# Nanobody side chains at a helix and loop surface of a PTS EIIA domain

A protein surface that mixes oily side chains with polar groups sets a binder two tasks: it must cover the former while compensating the latter for any water it displaces. The site studied here, on a PTS EIIA type-4 domain-containing protein, places methionine, isoleucine and phenylalanine beside serine, asparagine and glutamine. The binder is a 117-residue nanobody. All structures are computer models, and all effects on binding are predicted from them rather than measured.

Target sequence: MNFILAGHGNIAIEMKKSIEMIAGEYTNLHAITFQLGEGIETLKDKYLKIISQSTEQPFIIITDIFSGSPYNAAAMLAMQNGNIEVISGLSLPLCLALLHIDYSSINLEETFEQLNDMKADFIKSFSQLSKNIAKHEEF

Starting nanobody: QVQLQESGGGLVQAGGSLRLSCKASGISFSDGNATWYRQAPGKERELVALITSEGDTETVDSVKGRFTISRDNVQNTVYLEMNNLKPEDTAVYYCNAADVFRGGDYWGQGTQVTVSS

Computed backbone of the complex, before any changes:
């Protein structure tokens, strides 16, 4: 499985560095930038440059904001290529979870469902944690 | 309070045309992408066409050249012009609108399109 991180400015580049800080280097993890003055066509070209190097292999594009330009460019490519999946909400927990899925046992379109229970762990509130402990003890 | 209202569906003979509308309140179509989906009986909902906040458009291969998505920012409405309709285009058509500032998306209730042979 190959991954492309994308987001406004340099967020994807720094996210890749942070992932590698925690989990080591990945040869299948790519990052692109989206700079002021760039548009959809520039983003598509950046994605296609990476994807063309690994023909016949699936890609997961992880973008920062749902319906933002990095997402829109990726979605347009995915509409024409069933080997591309797009997931928004770029964060370190999301990226680490996606890197640890066993893709040999699932279809690409099942990727988001594999995160189902883990999505609750991507965002936590300190003040809500003591309330959740009380509910958890009901087993 | 966000609401999406689809309209313009109906019964049409094969080869005919329809124009679907999706009017939004509580959000602006200029603040995110809008998408048309369709769902035929017993099938999964499928993407049909997308328009970005910047006005870029794309359609799936099965409707390319027959369907056109467009937007009117003054009326806050997205359209799907459907030409040369085929029986396989029969489905409930759903409007989906995103808002980058809220990080989410919204769905309409759908409008039925029926294409008779």
């Amino acid at each position: 499985m190959n991954f492309i991180l994308a987001g406004h400015g340099n967020i994807a580049i720094e996210m890749k560095k942070s992932i590698e800080m925690i989990a080591g280097e990945y040869t299948n993890l790519h990052a692109i930038t989206f700079q002021l003055g760039e548009g959809i066509e520039t983003l598509k070209d950046k994605y296609l440059k990476i994807i063309s190097q690994s023909t016949e292999q699936p890609f997961i594009i992880i973008t920062d904001i749902f319906s933002g330009s990095p997402y829109n460019a990726a979605a347009m490519l995915a509409m024409q290529n069933g080997n591309i999946e797009v997931i928004s909400g770029l964060s370190l927990p999301l990226c680490l979870a996606l890197l640890h899925i066993d893709y040999s046992s699932i279809n690409l379109e099942e990727t988001f469902e594999q995160l189902n229970d883990m999505k609750a762990d991507f965002i936590k509130s300190f003040s809500q944690l003591s309330k959740n402990i009380a509910k958890h003890e009901e087993f | 309070q966000v609401q999406l209202q689809e309209s313009g569906g109906g019964l049409v003979q094969a080869g005919g045309s329809l124009r679907l509308s999706c009017k939004a309140s509580g959000i602006s179509f200029s603040d995110g992408n809008a998408t048309w989906y369709r769902q035929a009986p017993g099938k999964e909902r499928e993407l049909v066409a997308l328009i970005t906040s910047e006005g870029d458009t794309e359609t799936v291969d099965s409707v390319k050249g027959r369907f056109t998505i467009s937007r009117d920012n003054v009326q806050n409405t997205v359209y799907l012009e459907m030409n040369n309709l085929k029986p396989e285009d029969t489905a409930v058509y759903y409007c989906n609108a995103a808002d980058v500032f809220r990080g989410g998306d919204y769905w309409g209730q759908g409008t039925q399109v029926t294409v008779s042979s």

Residues are numbered sequentially along each chain, not by an antibody scheme. Each variant is made from, and compared with, the incumbent, meaning the best design so far.

## CDR2 and the methionine-bearing helix

If the binder undergoes Leu50Asp, its complex with the target is predicted to form less readily. Binder Leu50, in CDR2, rests against target Met76, whereas the aspartate variant cannot be placed reliably on the target. A likely reason is that a carboxylate is costly to strip of water, and a methionine neighbour offers little in return.

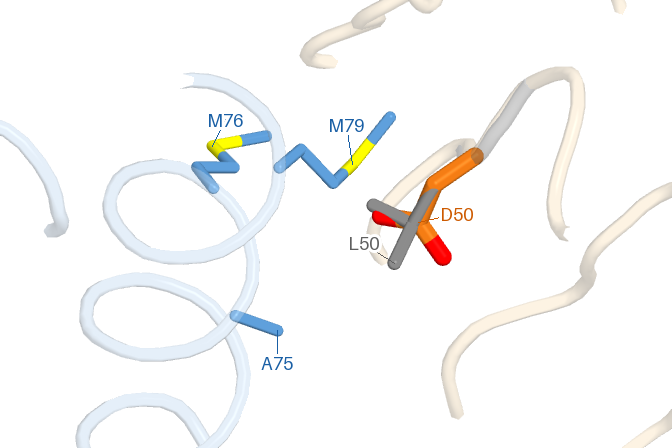
Leu50Asp overlaid on the incumbent's pose near target Ala75, Met76 and Met79, with the old side chain gray, the new one orange and target residues blue. Throughout, dashed lines are the polar contacts of just the one model drawn; some don't hold up in repeat predictions, and the text doesn't count them.

Relative to the incumbent, Glu58Val makes the nanobody a poorer predicted binder. Glu58, also in CDR2, lies against target Met76, and with valine the model finds no dependable binding mode. Valine might seem a natural partner for methionine, but its short, branched side chain may lack glutamate's reach.

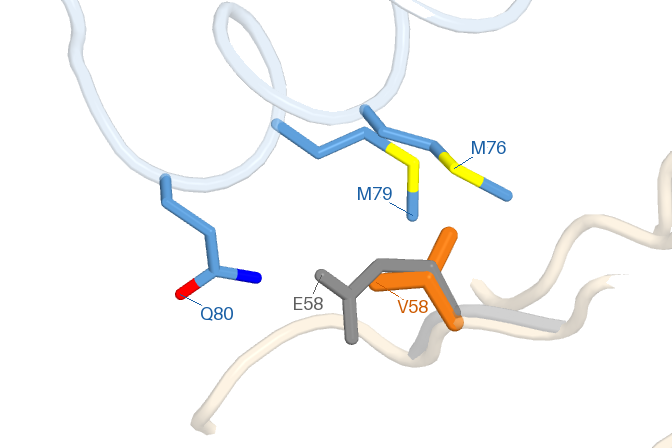
Glu58Val overlaid on the incumbent's pose, with target Met76, Met79 and Gln80.

## CDR1 and the Ser67 loop

Asn33Lys is predicted to leave the nanobody a poorer binder than the incumbent. Asn33 in CDR1 sits against target Ser67, while the lysine variant has no well-defined placement. A long, charged side chain is plausibly hard to accommodate where a compact, neutral amide meets the loop.

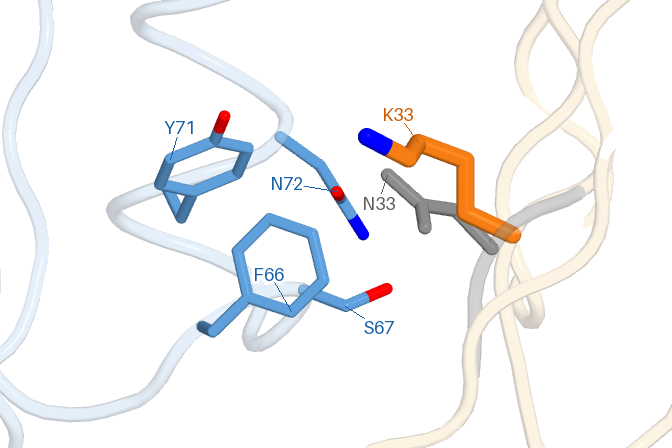
Asn33Lys beside target Phe66, Ser67, Tyr71 and Asn72.

With Asn33Phe, the complex is expected to form less readily. No trustworthy arrangement replaces the asparagine's contact with target Ser67. Because phenylalanine is uncharged, size is the simplest explanation that covers both it and lysine.

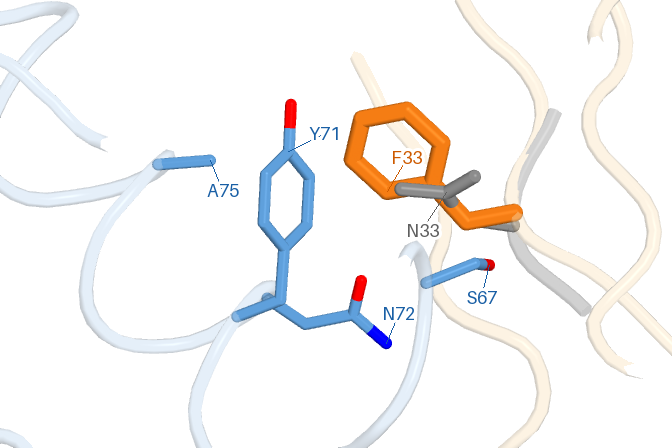
Asn33Phe beside target Ser67, Tyr71, Asn72 and Ala75.

Relative to the incumbent, Asn33Ser gives a roughly equivalent binder in the model. Where asparagine leans on target Ser67, serine hydrogen-bonds to it, including through the backbone. This suggests that the position accepts small polar side chains, but with no clear gain, Asn33 stays.

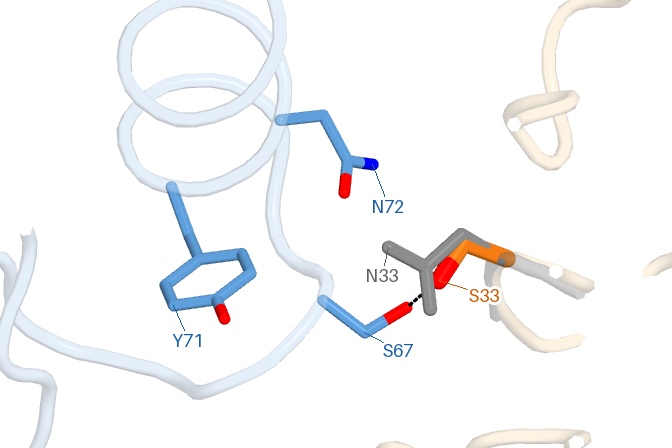
Asn33Ser beside target Ser67, Tyr71 and Asn72.

Gly32Thr is predicted to leave the nanobody a poorer binder. Gly32 in CDR1 has no persistent contact with the target, yet the threonine variant lacks a reliable pose. Lost contacts cannot explain this; the loop may need glycine's small size or its unusual backbone freedom.

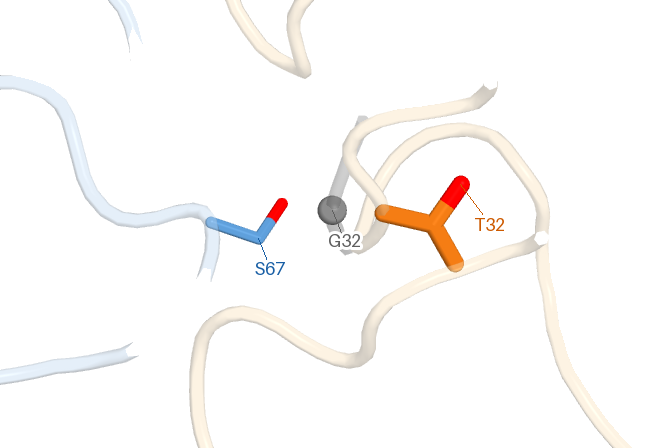
Gly32Thr overlaid on the incumbent's pose, with target Ser67.

## The helical face and the adjoining loop

If the binder undergoes Glu58Lys, the modelled complex forms less readily. The CDR2 glutamate's contact with target Met76 gives way to an uncertain placement. Lysine keeps a long side chain but reverses the charge, so together with the valine result it suggests that the carboxylate matters and length alone is insufficient.

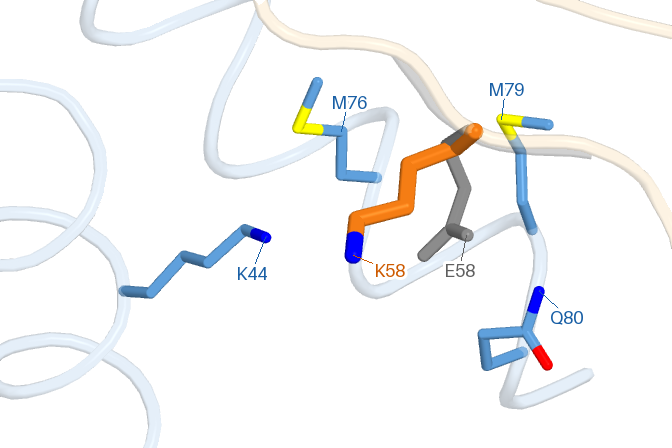
Glu58Lys overlaid on the incumbent's pose, with target Lys44, Met76, Met79 and Gln80.

Compared with the incumbent, Gly32Tyr yields a poorer predicted binder. An aromatic ring could in principle add contact where the CDR1 glycine makes none consistently, but the model reaches no convincing complex. As with threonine, crowding or a distorted loop is a reasonable inference.

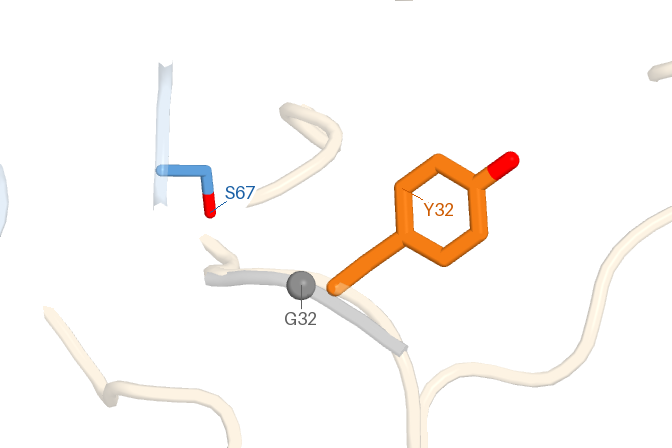
Gly32Tyr overlaid on the incumbent's pose, with target Ser67.

Val100Leu is predicted to leave binding essentially unchanged. Val100 in CDR3 nestles against target Ile65, and leucine does the same. The extra carbon apparently adds little to this hydrophobic contact, and the starting design remains the incumbent.

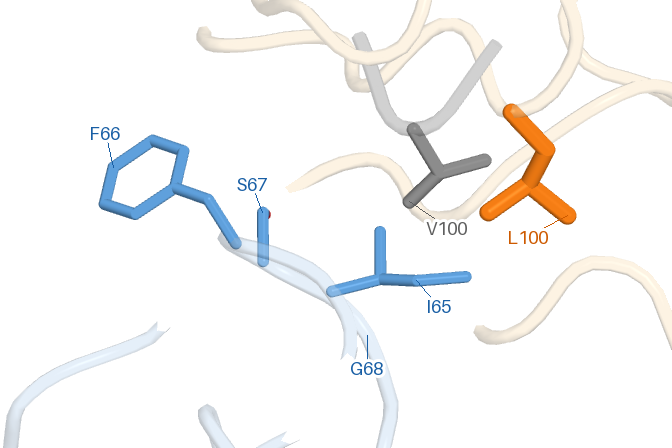
Val100Leu beside target Ile65, Phe66, Ser67 and Gly68.

If the binder undergoes Asp56Leu, its complex with the target is predicted to form more readily. Asp56 in CDR2 has no lasting target contact, whereas leucine reaches both Ile40 and Met76 on the target's helices. Other binder residues also engage: Glu54 meets target Ile40, Glu58 lies against target Gln80, and Lys64 hydrogen-bonds to that glutamine. Replacing a charge with a hydrocarbon probably lets CDR2 settle onto this nonpolar patch. The variant becomes the incumbent.

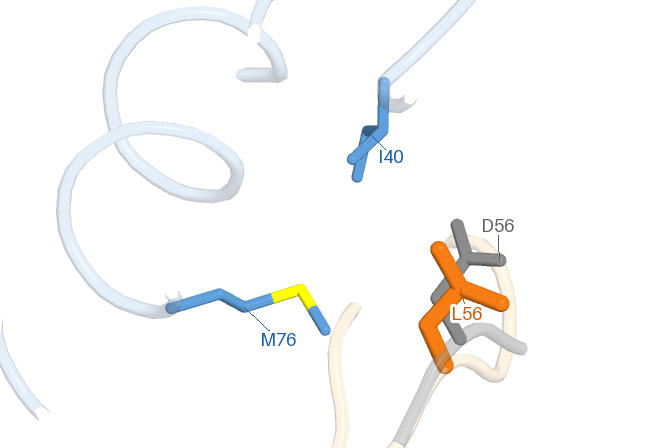
Asp56Leu beside target Ile40 and Met76.

Relative to this new incumbent, Gly32Tyr makes the nanobody a far poorer predicted binder. Binder Gly32 now grazes target Ser67, and tyrosine again leaves the placement unresolved. The added CDR2 contacts do not appear to compensate for bulk at this point in CDR1.

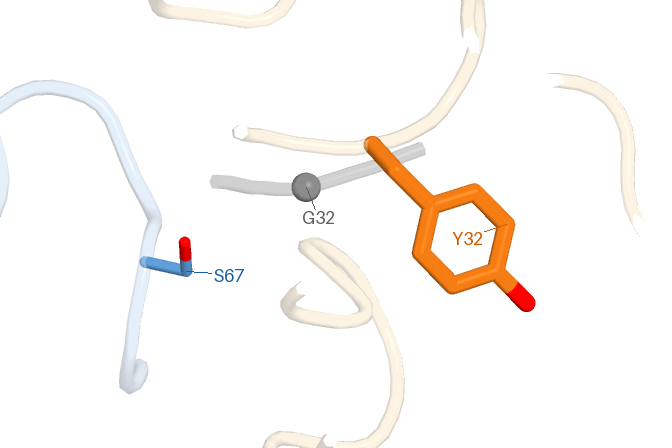
Gly32Tyr beside target Ser67.

## CDR3 and the surrounding interface

Val100Ile is predicted to leave the nanobody about as good a binder as the incumbent. Binder Val100 now contacts target Ile65 and Ser67, and isoleucine keeps both partners. Like the leucine result, this points to a tolerant aliphatic position, and valine is retained.

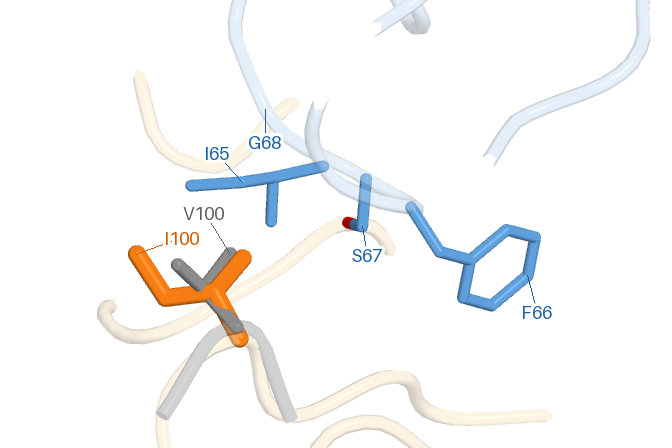
Val100Ile beside target Ile65, Phe66, Ser67 and Gly68.

With Gly104Arg, the complex is expected to form more readily. Glycine and arginine at this CDR3 position each only brush target Phe66, so the contacts do not explain the gain. An effect on loop shape or overall charge is possible but untested. Arg104 joins Leu56 in the incumbent.

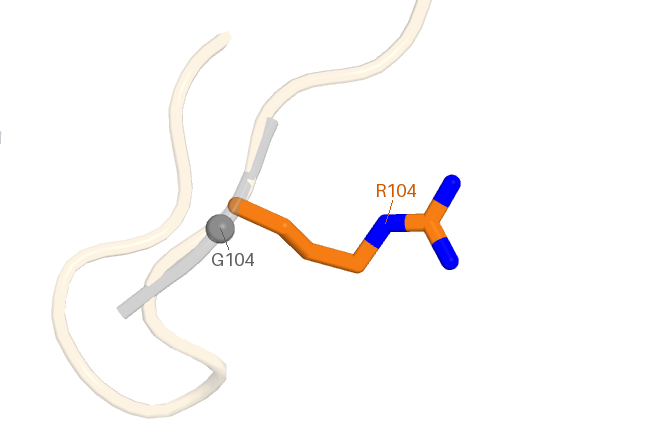
Gly104Arg, with no target residue near enough to be drawn.

Relative to that incumbent, Glu58Val makes a poorer binder in the model. Binder Glu58 now lies along target Met76, Met79 and Gln80 and hydrogen-bonds to Gln80. Valine keeps both methionines but loses the glutamine entirely. In this setting glutamate seems to do two jobs, with its methylene groups covering nonpolar surface and its tip reaching a polar partner.

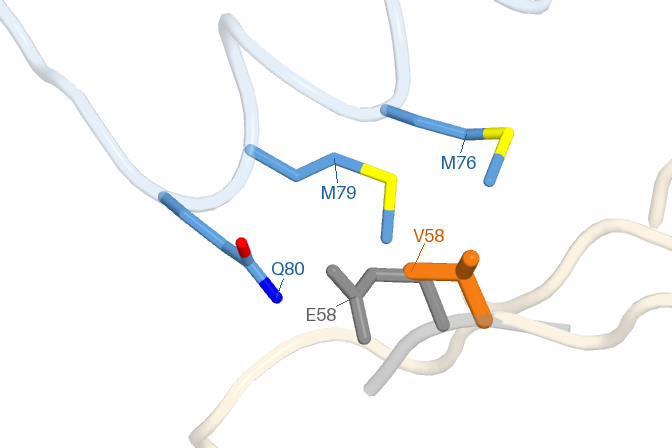
Glu58Val beside target Met76, Met79 and Gln80.

Gly32Ala is predicted to leave the nanobody a far poorer binder than the incumbent. The CDR1 glycine makes only glancing contact with target Ser67, yet adding a methyl group leaves no credible binding mode. Alanine, threonine and tyrosine all fare worse, which suggests either very little room or a backbone conformation that favors glycine.

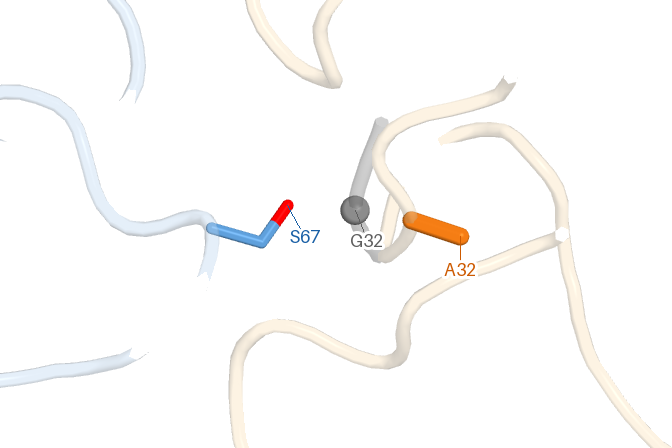
Gly32Ala overlaid on the incumbent's pose, with target Ser67.

If the binder undergoes Ala98Gly, the computed complex forms more readily. Ala98 in CDR3 presses against target Phe66, while glycine only skims Phe66 and Ser67. Although this direct contact lessens, binder Asn33 picks up packing against target Ser67 and Asn72. Removing the methyl group may let the target loop sit closer to CDR1. The mutation is kept.

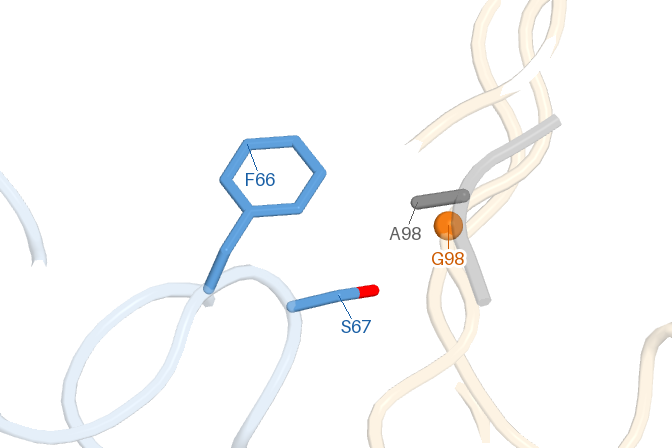
Ala98Gly beside target Phe66 and Ser67.

## The assembled interface

The best design overall carries Asp56Leu, Ala98Gly and Gly104Arg. It is predicted to bind far better than the starting nanobody, although confidence in its modelled interface is only moderate.

Final nanobody: QVQLQESGGGLVQAGGSLRLSCKASGISFSDGNATWYRQAPGKERELVALITSEGLTETVDSVKGRFTISRDNVQNTVYLEMNNLKPEDTAVYYCNAGDVFRGRDYWGQGTQVTVSS

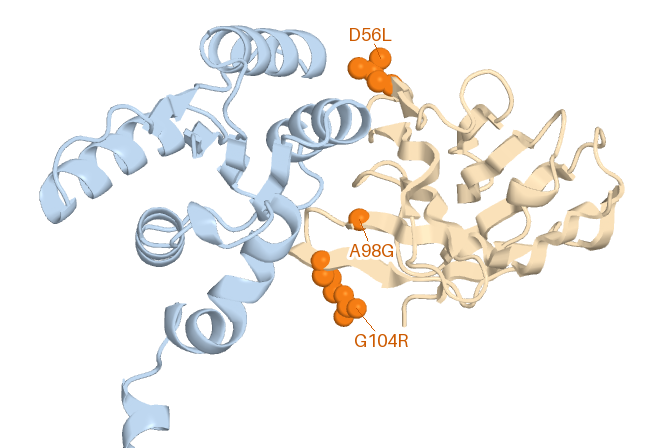
The whole final complex, with the target pale blue, the binder pale orange and the side chains that differ from the start shown as orange spheres.

On the target's helices, the predictions favor nonpolar coverage with polar groups alongside. Binder Leu56, Thr52 and Glu54 gather around target Ile40, with Leu56 also touching target Glu41. Binder Leu50 and framework Leu47 cover target Met79. Binder Glu58 spans target Met76, Met79 and Gln80, and its neighbour Thr59 makes a backbone hydrogen bond to that glutamine. Leucine is preferred to aspartate at binder positions 50 and 56, while position 58 favors glutamate over valine or lysine.

At the target's loop, the predictions favor small residues where the chains approach closely. Binder position 33 suits a compact polar side chain, either serine or asparagine, and the latter hydrogen-bonds to target Ser67 and Asn72 in the final model. Glycine is preferred at binder positions 32 and 98. Nearby, binder Asp105 rests on target Phe66, position 100 accepts valine, leucine or isoleucine, and position 104 favors arginine over glycine for reasons that remain unclear.

The changes that the predictions advise against are aspartate facing the hydrophobic helical patch, loss of the binder's Glu58, bulk at its position 33 and, most strongly, replacement of its Gly32.